Researcher: The target is a DUF732 domain-containing protein from Mycobacteriaceae: MIAVTAPPVARADDASFVDTVHSWGFPQSAPNLVSTAESACYFLRRGRDPQQVLERIERYTRVEADLARQFFTLAIAEFCPQYSGVI

The starting design is a 72-residue minibinder: SKEAAKEFFKNVPPDQRATTAQKVIEKLAEGFDDLEEFRDLFVEEASKLEDPEFAEALINMLNWVIDDLKEN

In silico complex, binder last:
């Protein structure tokens, strides 16, 4: 059984996050990009090595490593800022 | 199990943020010996949702979970 730990909330900053990432040239849809950011945060919380998480972002988005790192930094800042120091 | 996975989709509110879904997906995966069977069932059930953006997010999260299980 899985406990629900977060309320379902519409988030205005999801649109801001997506607009920023799209302006960098990411081709993925808004639901893909948001769920990628949320998944990155989830697996950081699970204790996965940040390098492993970054490599998954690179694989799924197919962007250059520098751009994937840029995405990862913003995703942490917007979705799990407590992890800002791990990358 | 297949039944637990289908039960998940019956109880998901249409506007529920998918941030809690990764833990549920991990627990559902534990009920399968074959992760490709789990992937196929999950994709099929997600495709039945009336919210295609939510379904896309869930399928993306599924891929993260399956890859995590294979790599760790």
């Amino acid at each position: 059984m899985i406990a629900v730990t977060a309320p379902p909330v519409a988030r205005a900053d999801d649109a801001s996050f997506v607009d920023t990432v799209h302006s960098w040239g990411f081709p993925q849809s808004a639901p893909n990009l948001v769920s990628t950011a949320e998944s990155a945060c989830y697996f950081l919380r699970r204790g996965r090595d940040p390098q492993q998480v970054l490599e998954r972002i690179e694989r799924y988005t197919r962007v250059e490593a520098d751009l994937a790192r840029q995405f990862f930094t913003l995703a942490i800042a917007e979705f799990c800022p407590q992890y800002s120091g791990v990358i | 199990s297949k039944e637990a996975a289908k039960e998940f989709f019956k109880n998901v509110p249409p506007d529920q943020r998918a941030t809690t879904a990764q833990k549920v997906i991990e627990k559902l995966a534990e009920g399968f010996d074959d992760l490709e069977e789990f992937r196929d069932l999950f994709v099929e059930e997600a495709s039945k949702l009336e919210d295609p953006e939510f379904a896309e997010a869930l399928i993306n999260m599924l891929n993260w979970v399956i890859d995590d299980l294979k790599e760790n």

Where do they meet?

Modeller: On a mostly helical face of the target. The binder's fourth helix lays Trp64 among the target's Phe43, Val53, Ile57 and Tyr60, with acidic residues facing nearby arginines. Its second helix crosses the target's Tyr42, and its loop residue Arg17 reaches the target's Asp14 and Glu38. All structures and effects here are computed predictions, judged at the interface, rather than measurements.

Researcher: Every edit I name is in the binder. What does the mutant with Arg17→Lys, Asn60→His and Glu71→Ala do?

Modeller: It is predicted to weaken binding sharply, so the starting design remains the current lead. Lys17 loses the salt bridges to the target's Asp14 and Glu38, and Ala71 those to Arg56 and Arg59. His60 keeps just the Thr36 hydrogen bond. The lost charge pairs are plausible causes.

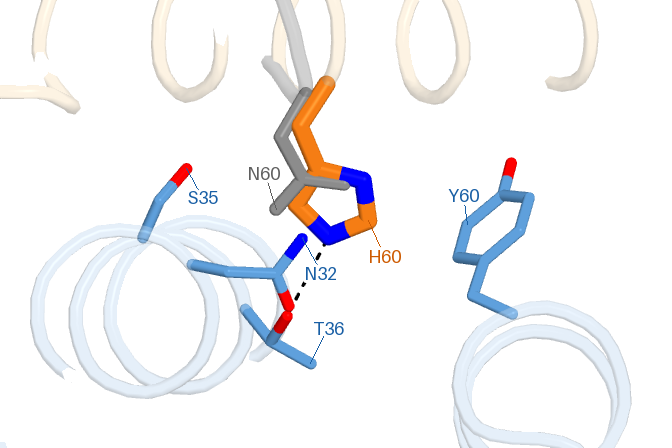
Asn60→His beside Asn32, Ser35, Thr36 and Tyr60, with the old side chain gray, the new one orange and target residues blue. The close-ups each come from a single predicted structure, whose polar contacts are dashed; the text follows the consensus of the predictions, so the two can differ.

Researcher: And Ala5→Leu with Gln16→Ile?

Modeller: Computed binding goes up, and this becomes the current lead. Neither position, in the first helix or the following loop, holds steady contact with the target before or after. Small gains appear elsewhere, including the binder's Glu71 hydrogen-bonding to the target's Gln52, so any benefit seems indirect.

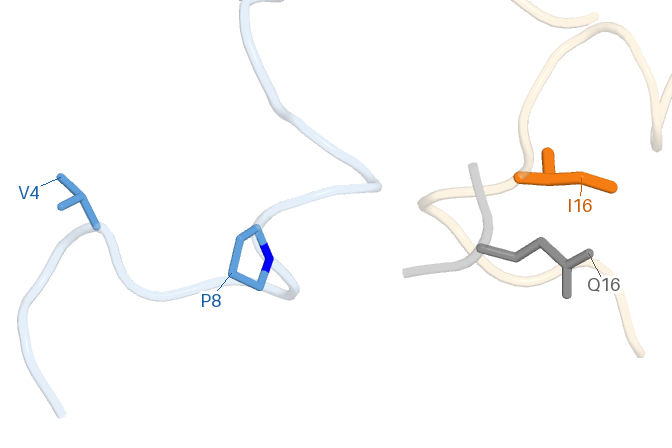
Gln16→Ile with the target's Val4 and Pro8.

Researcher: What about adding Glu26→Leu, Phe38→Leu and Ile66→Val?

Modeller: They are predicted to strengthen binding, and all three carry forward in the current lead. Only position 26, in the second helix, touches the target. Glutamate hydrogen-bonds to Tyr42 and pairs with Arg46, whereas leucine simply rests against both. A nonpolar group may suit that ring and the arginine's hydrocarbon stem, but its share of the gain is not isolated.

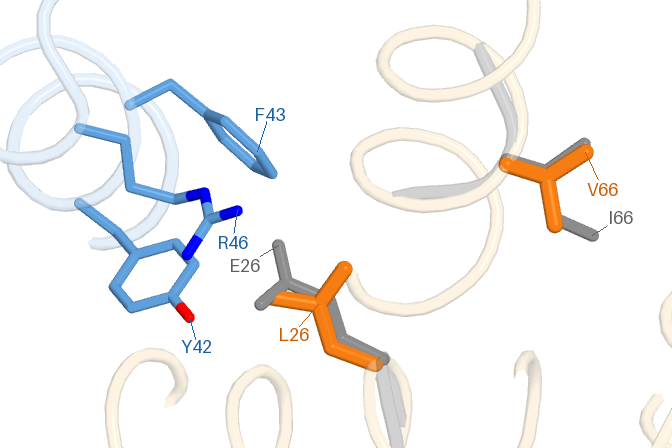
Glu26→Leu and Ile66→Val with the target's Tyr42, Phe43 and Arg46.

Researcher: How do Lys23→Arg, Val65→Glu and Asp67→Glu fare?

Modeller: Computed binding falls steeply. Position 23 leaves the target's Tyr42 and puts positive charge near Arg45. The longer Glu67 loses aspartate's salt bridge to Arg59 and hydrogen bond to Tyr60. Glu65 gains a salt bridge to Arg46, apparently too little to compensate.

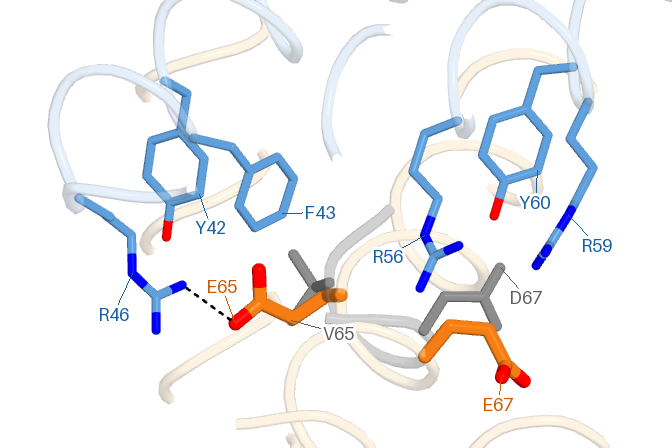
Asp67→Glu and Val65→Glu near the target's Tyr42, Phe43, Arg46, Arg56, Arg59 and Tyr60.

Researcher: Take Gln22→Lys, Leu26→Glu and Met61→Ser.

Modeller: That mutant is predicted to weaken binding greatly. Lys22 keeps the hydrogen bond to the target's Ser39, and Glu26 recovers its polar contacts, but the small Ser61 only grazes Ser35, which methionine covers. The binder's Arg17 also loses its bridge to Asp14, so the damage may be spread out.

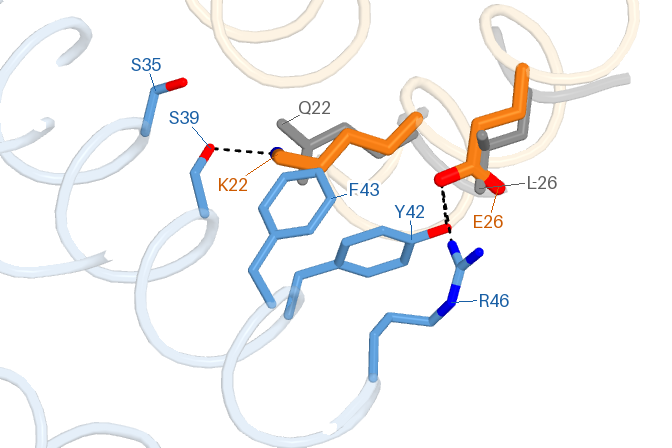
Gln22→Lys and Leu26→Glu with the target's Ser35, Ser39, Tyr42, Phe43 and Arg46.

Researcher: Suppose we make Asp67→Ser and Asp68→Trp.

Modeller: Computed binding drops heavily, and the complex has no reliable arrangement. In the current lead these fourth-helix aspartates pair with the target's Arg48, Arg56 and Arg59. Removing both charges while adding a bulky ring probably spoils the match to that basic patch.

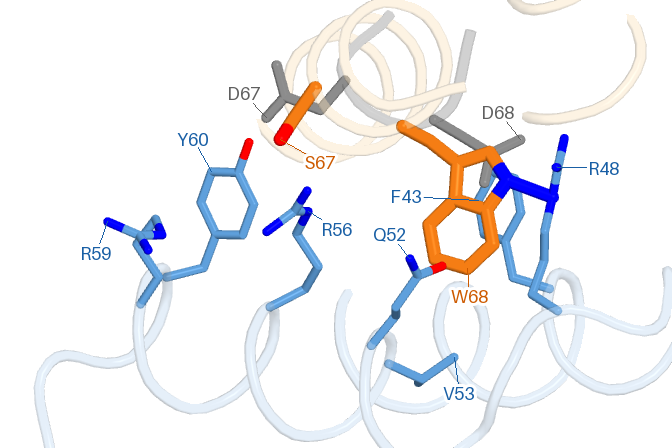
Asp68→Trp and Asp67→Ser with the target's Phe43, Arg48, Gln52, Val53, Arg56, Arg59 and Tyr60.

Researcher: What happens with Glu56→Asp and Ala57→Leu, earlier in that helix?

Modeller: Computed binding goes down. The shorter Asp56 loses glutamate's faint contact with the target's Ser29 and Asn32, while Leu57 meets Pro31 just as alanine does. The binder's Asn60 loses its hydrogen bond to Ser35, perhaps because the extra bulk nudges the helix.

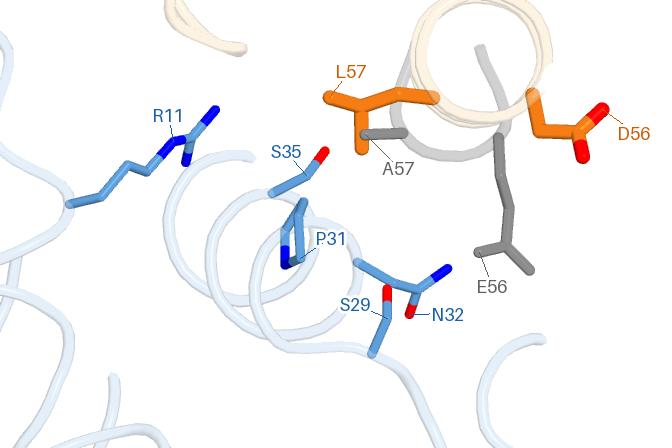
Ala57→Leu and Glu56→Asp near the target's Arg11, Ser29, Pro31, Asn32 and Ser35.

Researcher: And Glu53→Trp with Val65→Tyr?

Modeller: The pair is predicted to weaken binding substantially. Trp53 keeps contact with the target's Ser29 and adds Pro7, while Tyr65, like valine, only brushes Phe43. Meanwhile the binder's Thr19 and Lys23 come off Tyr42, suggesting that the rings disturb how the second helix sits.

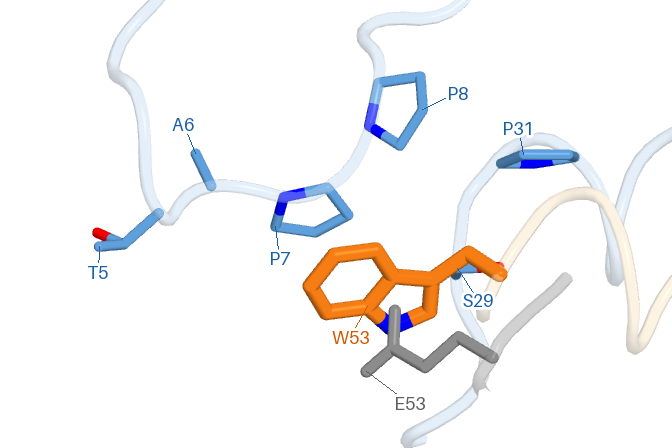
Glu53→Trp with the target's Thr5, Ala6, Pro7, Pro8, Ser29 and Pro31.

Researcher: What do Leu26→Arg and Glu53→Ser do?

Modeller: They are predicted to weaken binding. Arg26 still lies against the target's Tyr42 and Arg46, but now sets positive charge beside positive charge, a likely penalty. Ser53 trades Ser29 for Pro31, with unclear effect.

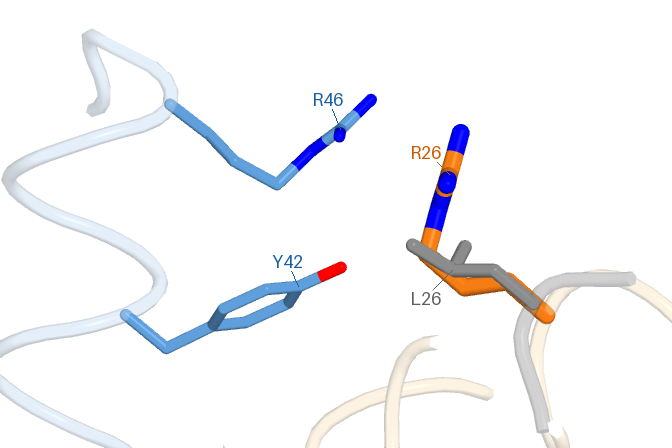
Leu26→Arg beside the target's Tyr42 and Arg46.

Researcher: How about Arg17→Trp and Asn60→Leu?

Modeller: Computed binding declines markedly. Trp17 leans on the target's Arg11 but cannot form the salt bridges to Asp14 and Glu38. Leu60 touches Asn32, Thr36 and Tyr60, yet gives up hydrogen bonds to Ser35 and Thr36. Nonpolar contact seems a poor substitute at these polar spots.

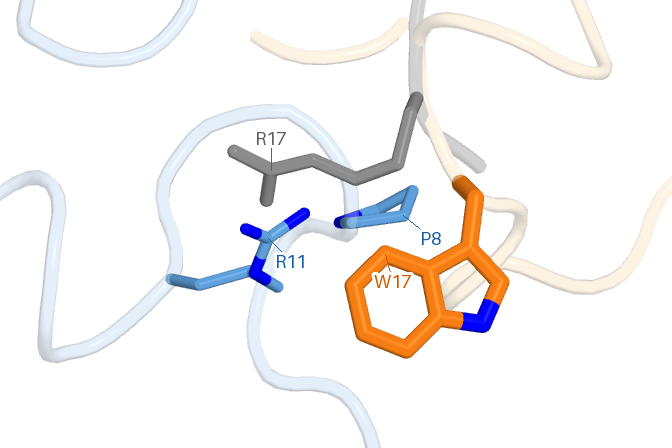
Arg17→Trp near the target's Pro8 and Arg11, with the old binder laid onto the new pose.

Researcher: Consider Arg17→Asn with Asn72→Asp.

Modeller: Here computed binding goes down. The short, neutral Asn17 hardly reaches the target's Glu38 and makes neither salt bridge. At the binder's tip, Asp72 gains a bridge to Arg48 but loses the Gln52 hydrogen bond. The new pair apparently does not repay those losses.

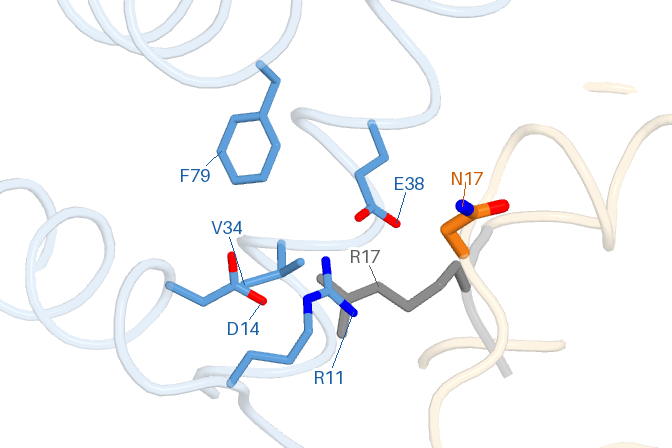
Arg17→Asn with the target's Arg11, Asp14, Val34, Glu38 and Phe79.

Researcher: What of Glu56→Ser and Asp67→Glu?

Modeller: A large fall in computed binding follows. Ser56 gains a hydrogen bond to the target's Asn32, but Glu67 again slips from Arg59 and Tyr60. The charge is the same, so the extra methylene may be misplacing the carboxylate.

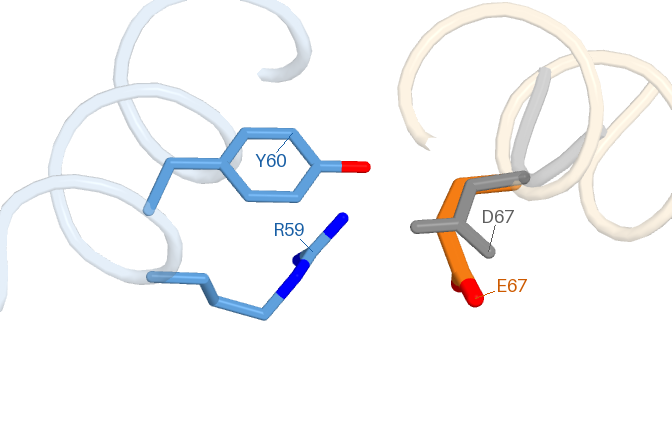
Asp67→Glu beside the target's Arg59 and Tyr60.

Researcher: And Arg17→Lys with Asn72→Phe?

Modeller: This mutant is predicted to weaken binding. Lysine pairs with the target's Glu38 but not Asp14; arginine's broad guanidinium group seems better able to span both. Phe72 rests on Arg48 and Gln52 without asparagine's hydrogen bond, and the binder's Asp67 loses its bridge to Arg59.

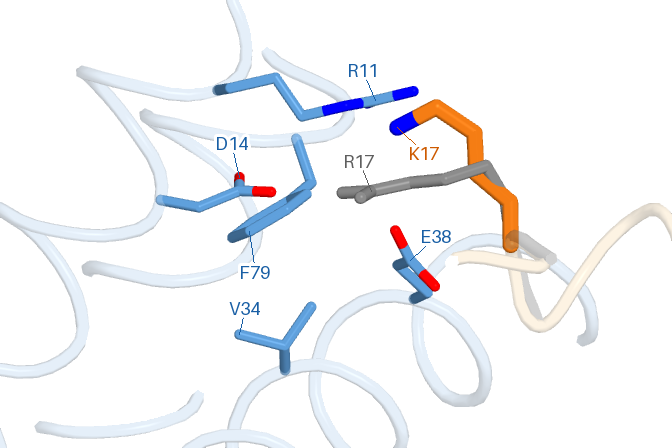
Arg17→Lys with the target's Arg11, Asp14, Val34, Glu38 and Phe79.

Researcher: What comes of Asn60→Asp, Val65→Trp and Asn72→Leu?

Modeller: Computed binding drops sharply, with no dependable pose from which to read new contacts. The edits remove the amides that hydrogen-bond to the target's Ser35, Thr36 and Gln52, and add a large ring near Phe43. Any of these could contribute.

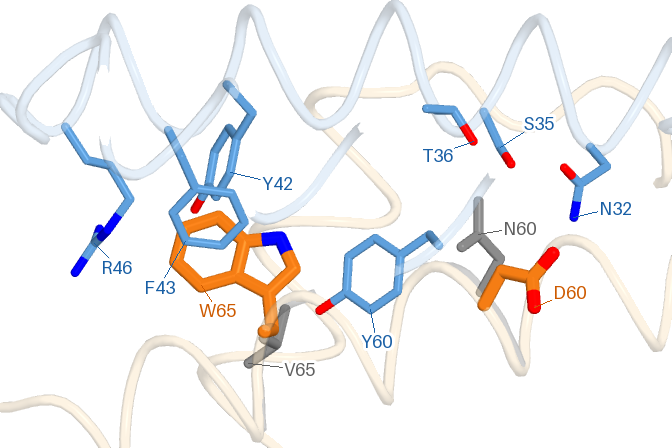
Asn60→Asp and Val65→Trp, laid onto the earlier pose, near the target's Asn32, Ser35, Thr36, Tyr42, Phe43, Arg46 and Tyr60.

Researcher: And Trp64→Thr with Asp68→Arg?

Modeller: They are predicted to weaken binding severely, and the binder's placement becomes uncertain. Threonine is probably too small for the pocket tryptophan fills, lined by the target's Ser39, Ala40, Phe43, Val53, Arg56, Ile57 and Tyr60. Arg68 also reverses the charge facing Arg48 and Arg56.

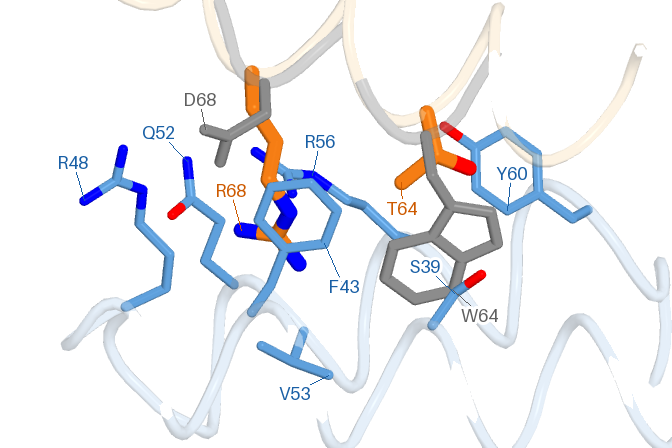
Trp64→Thr and Asp68→Arg, laid onto the earlier pose, with the target's Ser39, Phe43, Arg48, Gln52, Val53, Arg56 and Tyr60.

Researcher: How does the mutant with Gln22→Leu, Leu41→Glu and Asp67→Glu compare?

Modeller: Its computed binding is down. Leu22 adds contact with the target's Phe43 but cannot hydrogen-bond to Ser39. Glu67 keeps the Arg59 bridge this time, yet still lacks the Tyr60 hydrogen bond. Position 41, in the third helix, stays off the interface. The missing hydrogen bonds may explain the decline.

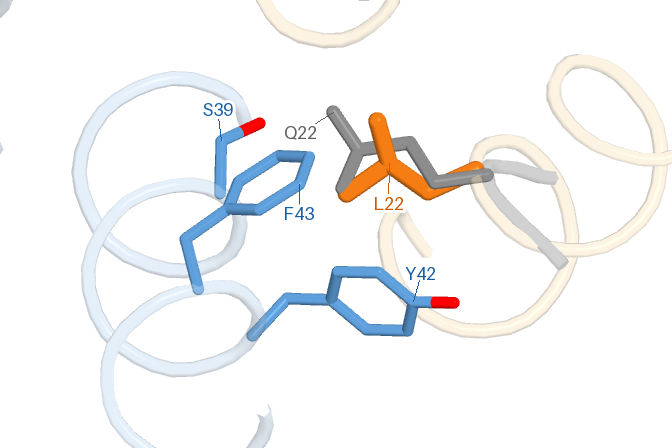
Gln22→Leu with the target's Ser39, Tyr42 and Phe43.

Researcher: What about Gln22→Pro, Leu26→Glu and Met61→Ser?

Modeller: Computed binding goes far down. Pro22 touches the target's Tyr42 but loses Ser39, and proline can strain a helix. Glu26 regains its polar contacts and Ser61 hydrogen-bonds to Ser35. Both mutants sharing those two edits fare badly, so proline cannot be singled out.

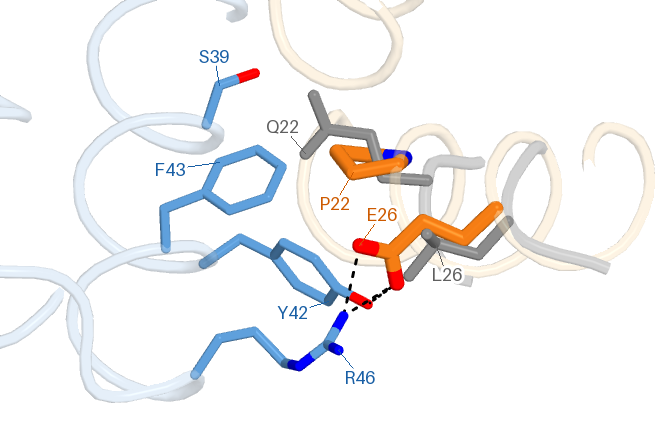
Gln22→Pro and Leu26→Glu with the target's Ser39, Tyr42, Phe43 and Arg46.

Researcher: And Ala18→Glu with Glu53→Asp?

Modeller: These are predicted to weaken binding considerably. Ala18, early in the second helix, sits against the target's Glu38 and hydrogen-bonds to it through the backbone. Glu18 loses that bond and puts acid beside acid, and the binder's Arg17 loses both salt bridges. Repulsion is a likely cause, though Asp53 also shifts from Ser29 to Pro31.

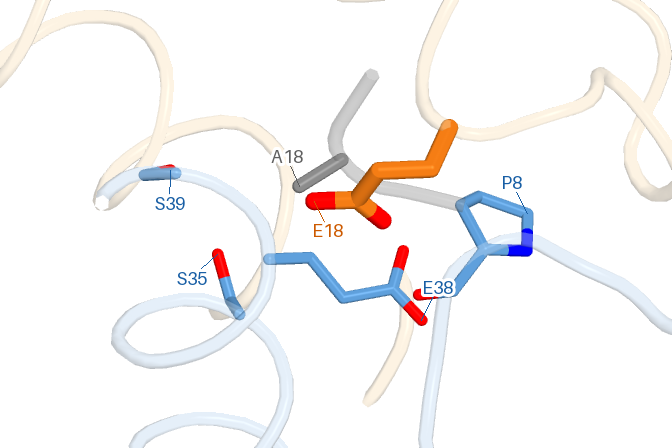
Ala18→Glu near the target's Pro8, Ser35, Glu38 and Ser39.

Researcher: What do Gln22→Asn, Glu44→Lys and Asn63→Leu give?

Modeller: A steep drop in computed binding. The shorter Asn22 still hydrogen-bonds to the target's Ser39 but no longer nestles against it. Leu63 adds contact with Tyr60, and position 44 has no steady partner. The binder's Thr19 and Leu26 both leave Tyr42, which may matter more.

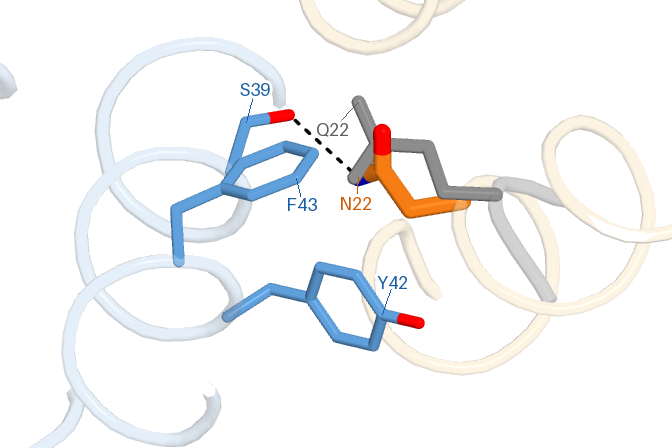
Gln22→Asn with the target's Ser39, Tyr42 and Phe43.

Researcher: Which design is best overall?

Modeller: The current lead, carrying Ala5→Leu, Gln16→Ile, Glu26→Leu, Phe38→Leu and Ile66→Val. Its computed binding is far above the start's, and its interface is confidently predicted.

Its sequence is: SKEALKEFFKNVPPDIRATTAQKVILKLAEGFDDLEELRDLFVEEASKLEDPEFAEALINMLNWVVDDLKEN

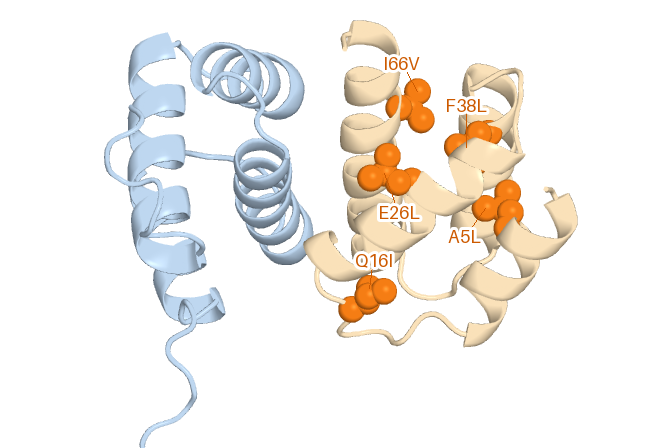
The final complex, with the target pale blue, the binder pale orange and side chains that differ from the start as orange spheres.

Researcher: So what does this target want from a binder?

Modeller: Every mutant combines edits, so single-position preferences are inferences. The predictions favor a large aromatic at binder position 64, in the pocket beside the target's Phe43 and Tyr60. Next to it they favor aspartates at 67 and 68 and glutamate at 71, facing the target's Arg48, Arg56 and Arg59. Arginine at 17 suits the target's Asp14 and Glu38, with a small, neutral residue at 18.

They also favor binder amides, Gln22, Asn60 and Asn72, for the target's Ser39, Ser35, Thr36 and Gln52, and methionine at 61 over Ser35. The binder's Thr19, Lys23 and a nonpolar residue at 26 cover the target's Tyr42. They disfavor like charges beside the target's Glu38 or arginines, lengthening the binder's Asp67, large rings at 53 or 65, and trading established hydrogen bonds or salt bridges for bulk.